The target is a uroporphyrinogen decarboxylase (URO-D) domain-containing protein from an Armatimonadota bacterium.

Target sequence: MCADYCFNDGPWLSPPMFAEFVTPFLKRQVEGFQALGLYAAKHTDGDIMPILDQLVSTGINALHSLDPMAGVDIREVRAQVGPELCLMGNVNCALVHAGTPEEVYRSALYCLAHGGVENGAYVFCTSNCIFEGVPLENYAAMLQARRDYGPPGAEHPAPPAEML

Starting minibinder sequence: SNHYSMEFFFKDKDNELTVIIIAESESKRKMFFPMVVTTPNGKDVEILITFDGKDVTVTAKGPDDVDVTVEKDGNTFTVTATY

Folding the sequences together gives this model.
Amino acid sequence: MCADYCFNDGPWLSPPMFAEFVTPFLKRQVEGFQALGLYAAKHTDGDIMPILDQLVSTGINALHSLDPMAGVDIREVRAQVGPELCLMGNVNCALVHAGTPEEVYRSALYCLAHGGVENGAYVFCTSNCIFEGVPLENYAAMLQARRDYGPPGAEHPAPPAEML
Amino acid sequence: SNHYSMEFFFKDKDNELTVIIIAESESKRKMFFPMVVTTPNGKDVEILITFDGKDVTVTAKGPDDVDVTVEKDGNTFTVTATY
């Protein structure tokens, strides 16, 4: 399920218009997949925070992107949606392309610490696709953060105080 | 929207994790989407989606004690991890 509902500064529909024109139809689509025993994931870019409760209300099982460039903070999302909704992301794709390995590593630690490993259902990934030509050391730094963070229950490296 | 689409569906039952990926691309640039899905018993399944023009590939790898397979049917890829 891949459609953008938002710009970086908020949804392109007001929350009441989203509730009237989008949410009921998305809910029916989600219910259709769940009747087949599938967990449905929704990808949406931009600042989803004003419509987050509506997205959850559709019964979706996973959310992807959680775009840090739009200011979406995976810690805040997890706090709002609880542990059962799967979060996918949100290693900052812009940092992977143009940042330093240390910035990427710290972005990844933040996602691991607040998105999932101990806090709920989680898929570790970037906020969006990465292009050919990405610095290999940045990609390697992302994966190293996953390895260093370790499994549930381990002693974890401290994440940065703020989302990168 | 973008030059690609990805849709994900998950199922986890009887120590078998299934990730269904429906992916298409018309991008002229090569793109990658790396993801790590962790089983309930803490085993990491590393999945890589590669977009090269209209060609989409999915590879997956887990630790030695997790059996991982990838099946392709058209634009649909089924990653199965038995843990």

All structures and mutation effects described here come from computation rather than experiment.

## Candidate 1

What does S5E+F33Q+L48I do to the starting binder?

Result: It is computed to be neutral, so the parent sequence stays. On binder strand 3, Gln33 trades phenylalanine's packing against target His64, Cys125, Asn128 and Cys129 for hydrogen bonds to target Thr126, perhaps an even exchange. Binder positions 5 and 48 have little or no contact either way.

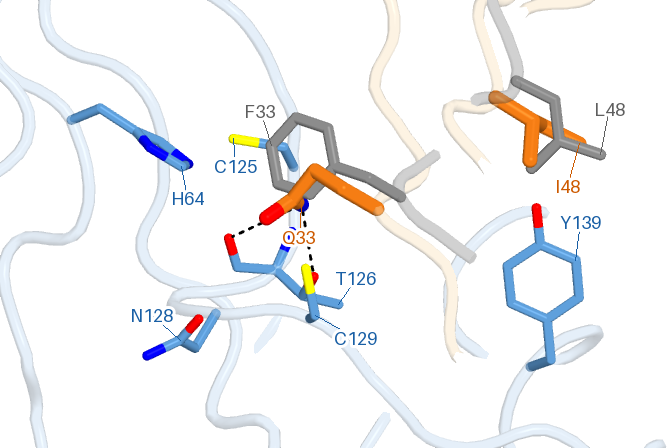
F33Q+L48I near target His64, Thr126 and Tyr139, with old side chains gray, new ones orange and target residues blue. Only one of the repeated predictions is pictured each time, with dashes for its possible hydrogen bonds; the description keeps to bonds found in a majority of the models.

## Candidate 2

How does Y4H+R29I, in strand 1 and a loop, fare?

Result: The pair is computed to be neutral and is not kept. His4 lacks tyrosine's hydrogen bond to target Asn128 but still meets target Cys129, while Ile29, like arginine, rests against target Phe131. The retained packing may suffice.

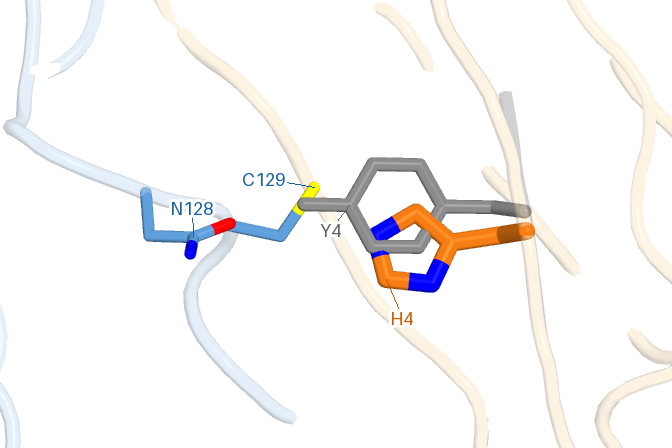
Y4H beside target Asn128 and Cys129.

## Candidate 3

What comes of S5E+F32I+F33Q?

Result: Its computed effect is negligible, leaving the parent sequence unchanged. Ile32 keeps the backbone hydrogen bond to target Ile130 and packs there instead of against Phe131 and Glu132. Gln33 replaces aromatic packing with bonds to target Thr126 and the Cys129 backbone. Glu5 has no lasting contact.

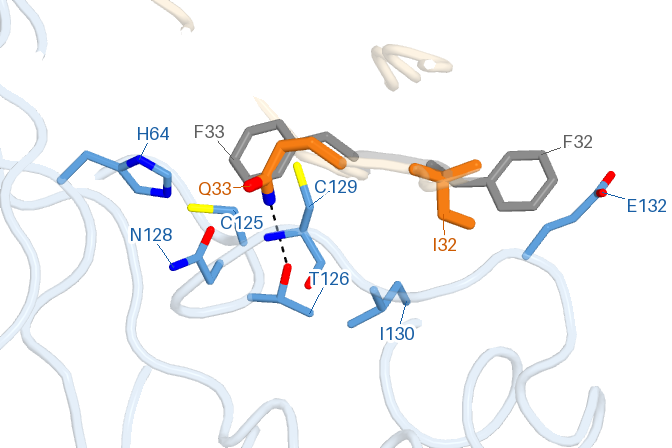
F32I+F33Q near target Thr126, Cys129 and Ile130.

## Candidate 4

How does the binder respond to E7A+R29W+G42M?

Result: The set is computed to be unfavorable. Ala7 loses glutamate's hydrogen bond and packing with target Met1, and binder Phe8 loses its backbone bond to target Ala41. Loosening strand 1 may outweigh Met42's added packing against target Pro151 and Pro152. Trp29 still meets target Phe131.

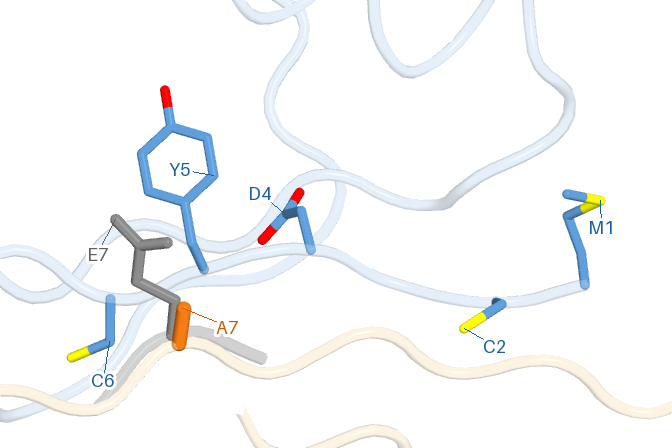
E7A beside target Met1, Cys2 and Cys6.

## Candidate 5

What happens with M35Y+V36E in strand 3?

Result: This pair is computed to be unfavorable. Tyr35 reaches beyond target Val123 to hydrogen-bond with His64, and Glu36 adds a salt bridge to target Arg146. However, binder Tyr4 and Met6 leave target Cys129, suggesting that the gains come at strand 1's expense.

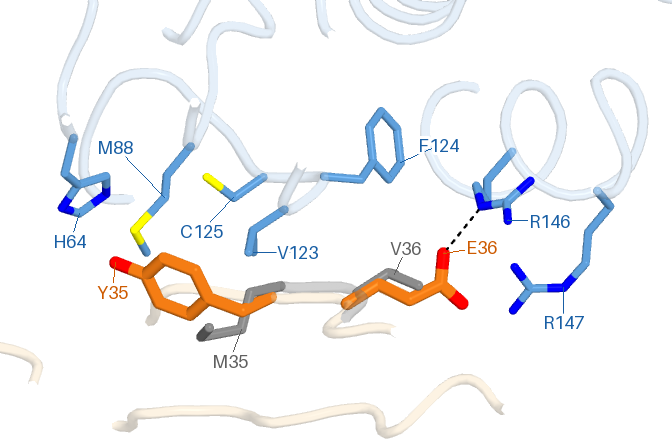
M35Y+V36E near target His64, Val123 and Arg146.

## Candidate 6

What is the effect of I20L+P34V, in strands 2 and 3?

Result: It is computed to be unfavorable. Pro34 lies against target Ile130 and Tyr139, whereas valine keeps only Tyr139, so proline's compact ring may fit better. Leu20 also loses a glancing contact with target Leu38.

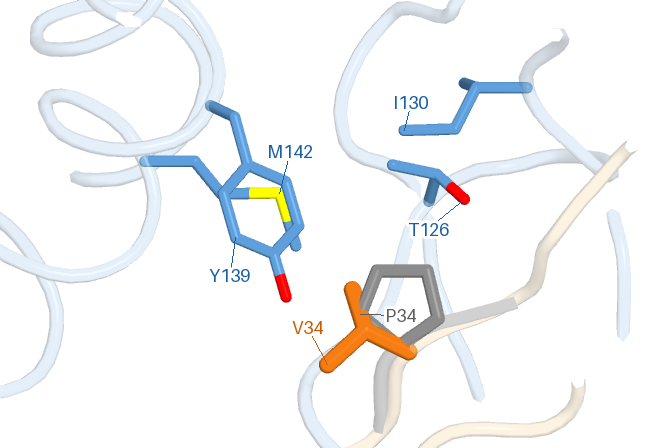
P34V beside target Ile130 and Tyr139.

## Candidate 7

How does D12E+F32I+F33Q compare?

Result: It is computed to be favorable and becomes the parent sequence. Replacing the aromatic contacts, Ile32 again packs against target Ile130 and Gln33 bonds to target Thr126, while binder Lys30 gains a salt bridge to target Glu132. Candidate 3 differs only at positions 5 and 12, neither in steady contact, so direct contacts there do not explain the advantage.

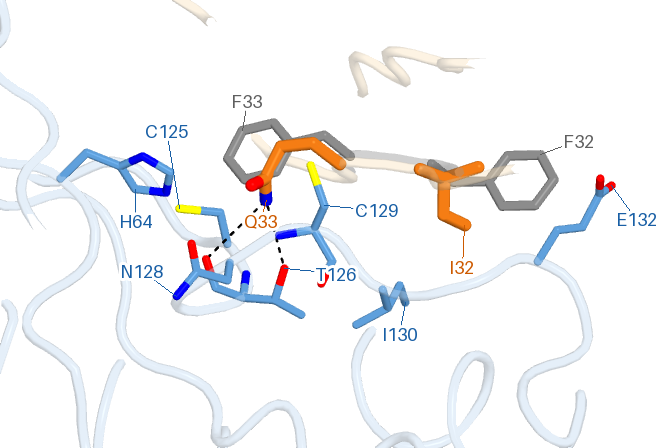
F32I+F33Q with target Thr126, Ile130 and Glu132.

## Candidate 8

What does M6F+F10I+P34L do to the new parent sequence?

Result: The trio is computed to be strongly unfavorable. Phe6 loses methionine's contact with target Cys129. Ile10 gives up the backbone bond to target Tyr39 and most of phenylalanine's packing, and Leu34 exchanges target Ile130 for Met142 and Leu143. Any of these losses could contribute.

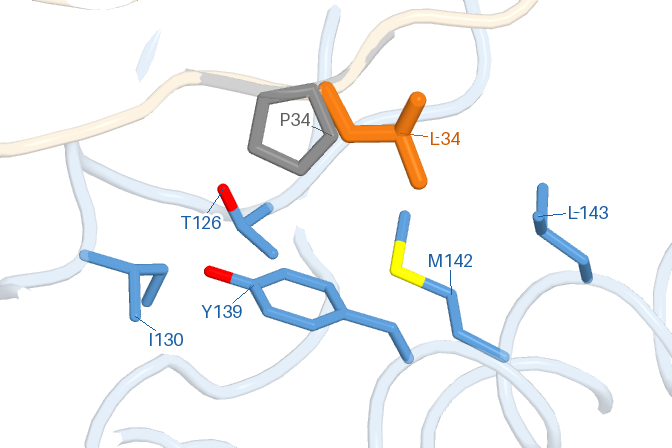
P34L among target Ile130, Tyr139, Met142 and Leu143.

## Candidate 9

What about F10I+V37I, in strands 1 and 3?

Result: The computed effect is unfavorable. Ile10 retains the backbone bond but loses packing against target Tyr39, Met88 and Val123, while Ile37 meets target Val123 as valine does. A short, branched side chain at position 10 probably cannot cover the same surface as a ring.

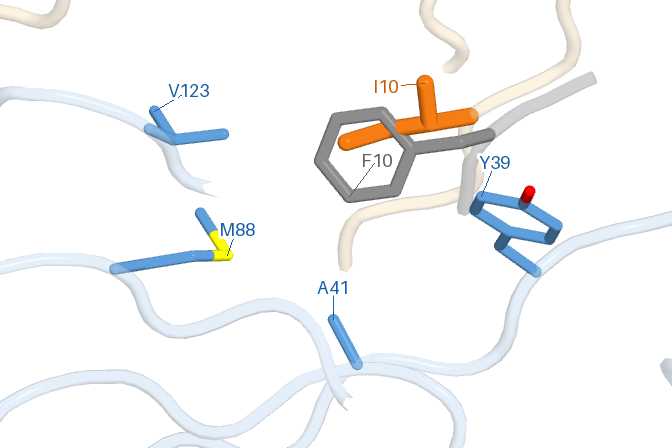
F10I near target Tyr39, Met88 and Val123.

## Candidate 10

How do the two methionines of E7M+P34M fare?

Result: Together they are computed to be unfavorable. Position 7 shifts from target Cys2 to Met1. Met34, like leucine, reaches target Met142 and Leu143 but leaves Ile130, and binder Lys30 loses its salt bridge. Extra reach toward that target helix apparently fails to compensate.

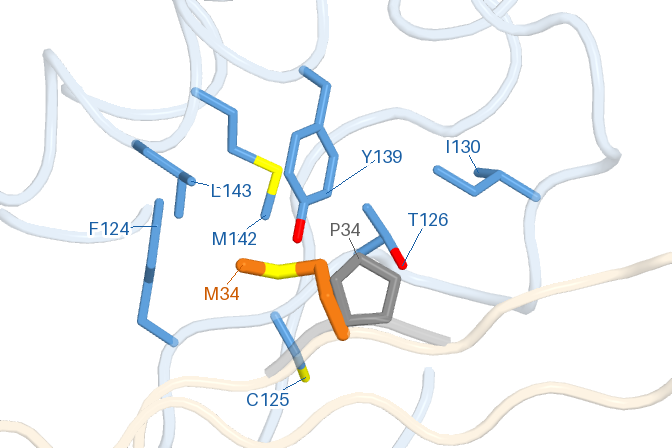
P34M among target Ile130, Met142 and Leu143.

## Candidate 11

What follows from the larger aromatics of E7Y+F9W+F51W?

Result: They are computed to be strongly unfavorable. Tyr7 spreads from target Cys2 onto Met1 and Ala3, Trp9 keeps target Phe33 but swaps Ala40 for Leu38, and Trp51 still meets target Cys129. These contacts do not explain so large a drop.

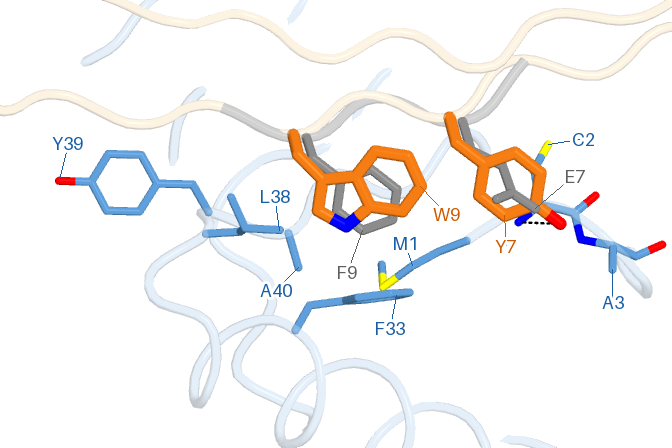
E7Y+F9W near target Met1, Phe33 and Leu38.

## Candidate 12

What does Y4H+M35R change?

Result: The pair is computed to be strongly unfavorable. His4 keeps its contact with target Cys129. Arg35 adds a hydrogen bond to target His64, but binder Met6 and Phe9 lose packing and Lys30 loses its salt bridge. Since candidate 2 tolerates Y4H, the likelier cause is arginine's charge beside nonpolar target Val123 and Cys125.

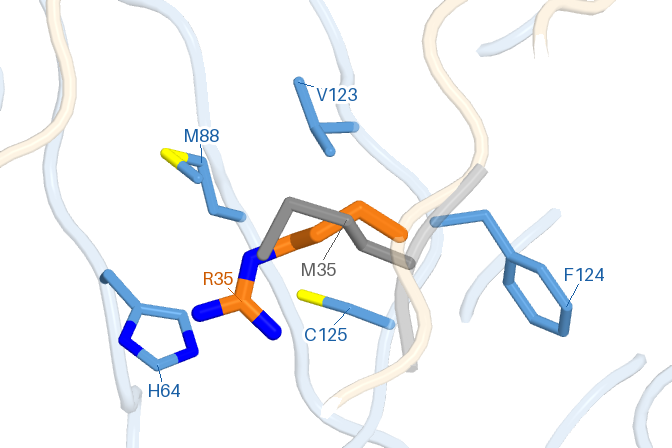
M35R beside target His64, Val123 and Cys125.

## Candidate 13

How does Q33N+P34I+F51K, in strands 3 and 4, turn out?

Result: Its computed effect is strongly unfavorable. The shorter Asn33 touches target Cys129 but misses the bond to Thr126, Ile34 loses target Ile130, and Lys51 loses phenylalanine's contact with target Cys129. All three may loosen the hold on this target segment.

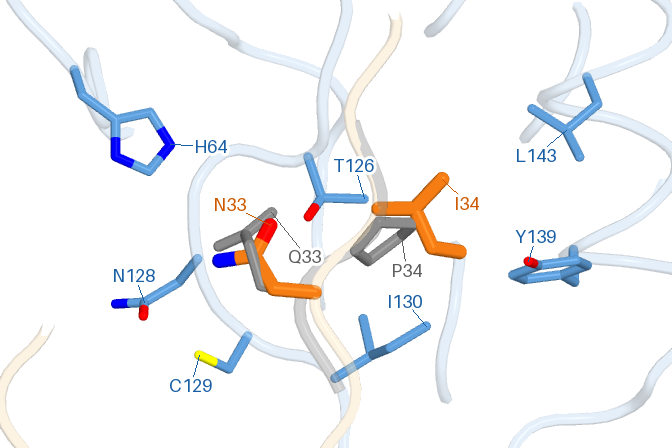
Q33N+P34I near target Thr126, Cys129 and Ile130.

## Candidate 14

What happens with F10W+F51L, in strands 1 and 4?

Result: Computed to be favorable, this pair is carried into the parent sequence. Trp10 keeps the backbone bond and packing with target Tyr39, and trades Met88 and Val123 for Asn61, Ala62 and Cys86. Leu51 only grazes target Cys129. Tryptophan's broader ring plausibly helps, though the two mutations are not separated here.

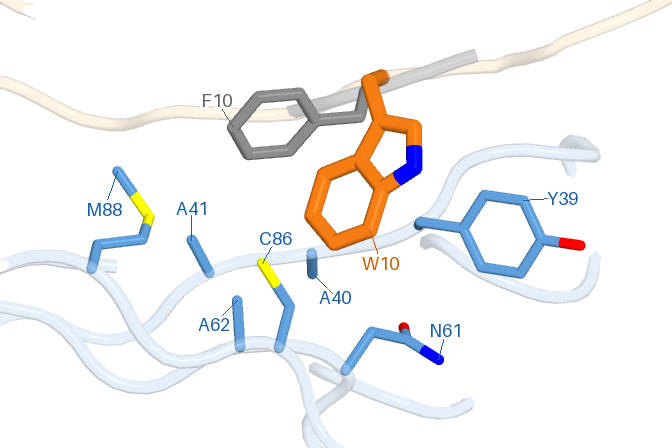
F10W among target Tyr39, Asn61, Ala62 and Cys86.

## Candidate 15

How does W10F+L48I compare with this parent sequence?

Result: It is computed to be unfavorable. Phe10 returns to target Met88 and Val123, giving up tryptophan's packing, and binder Gln33 loses a bond to the target Cys129 backbone. Position 48 just brushes target Tyr139 either way, making position 10 the likelier cause.

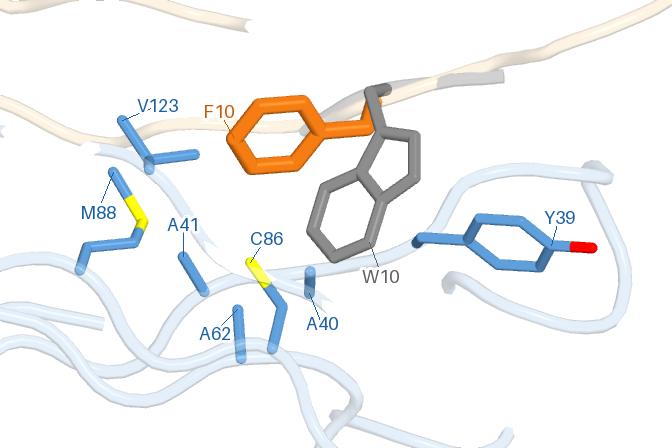
W10F near target Tyr39, Met88 and Val123.

## Candidate 16

What comes of E7R+K30N+V36L?

Result: The combination is computed to be unfavorable. Position 7 moves from target Met1 to Cys2, and loop residue Asn30 adds a hydrogen bond to target Glu132. Leu36 holds target Phe124 but loses Arg146. That loss or the altered charges could be responsible.

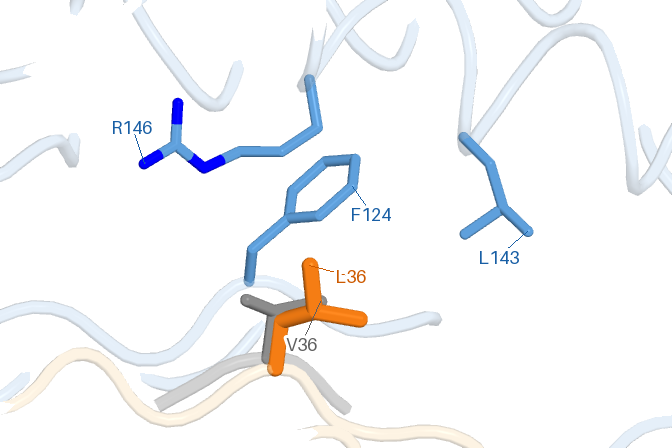
V36L beside target Phe124 and Arg146.

## Candidate 17

What is the effect of W10F+E71T?

Result: It is computed to be unfavorable. Position 71, on strand 6, has no lasting target contact before or after. Phe10 again loses target Asn61, Ala62 and Cys86, which probably accounts for the decline.

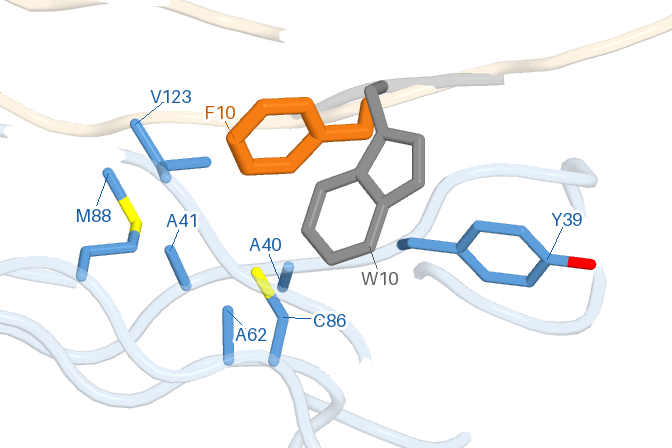
W10F with target Ala62, Cys86 and Met88.

## Candidate 18

How does W10F+N15G fare?

Result: This pair is also computed to be unfavorable. Phe10 keeps its packing against target Tyr39 but loses tryptophan's other partners, while loop position 15 makes no steady contact. Three reversions with different accompanying mutations agree, supporting a preference for tryptophan.

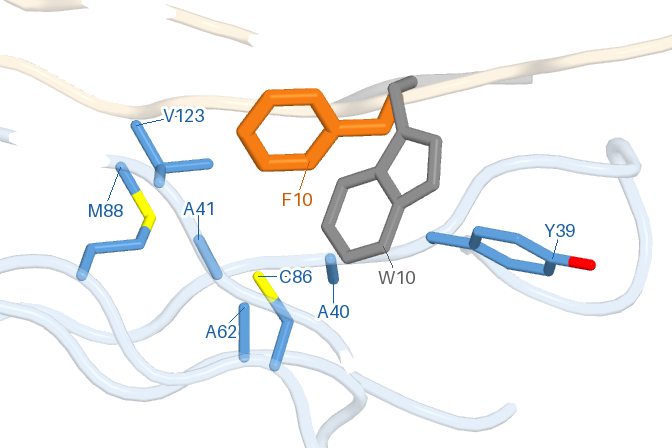
W10F beside target Tyr39, Ala62 and Cys86.

## What does this target want from a binder?

The best design is candidate 14, which carries F10W+D12E+F32I+F33Q+F51L and is computed to be far more favorable than the start, with a confidently predicted interface.

Final sequence: SNHYSMEFFWKEKDNELTVIIIAESESKRKMIQPMVVTTPNGKDVEILITLDGKDVTVTAKGPDDVDVTVEKDGNTFTVTATY

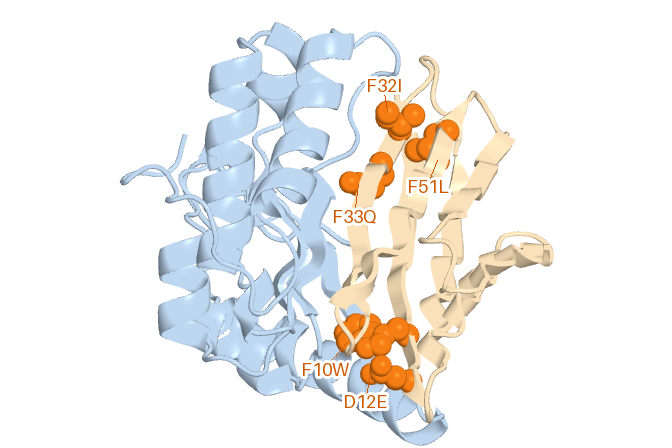
The final complex, with the target pale blue, the binder pale orange and mutated side chains as orange spheres.

The predictions favor two binder segments held by backbone hydrogen bonds. Phe8 and Trp10 pair with target Ala41 and Tyr39, while Lys30, Ile32 and Val36 pair with target Glu132, Ile130 and Phe124. Binder Asp44 adds a salt bridge to target Arg146.

Among binder side chains, they favor a broad aromatic at position 10, compact proline at 34 against target Ile130 and Tyr139, and flexible, nonpolar methionine at 35. Ile32 and hydrogen-bonding Gln33 fit, though they show no benefit of their own.

Mutations to avoid, each inferred from combinations, are isoleucine at 10, larger aliphatic residues at 34, and tyrosine or arginine at 35. Every candidate replacing binder Met6, Glu7, Phe9 or Val36 is also predicted to do worse, often despite gaining new contacts.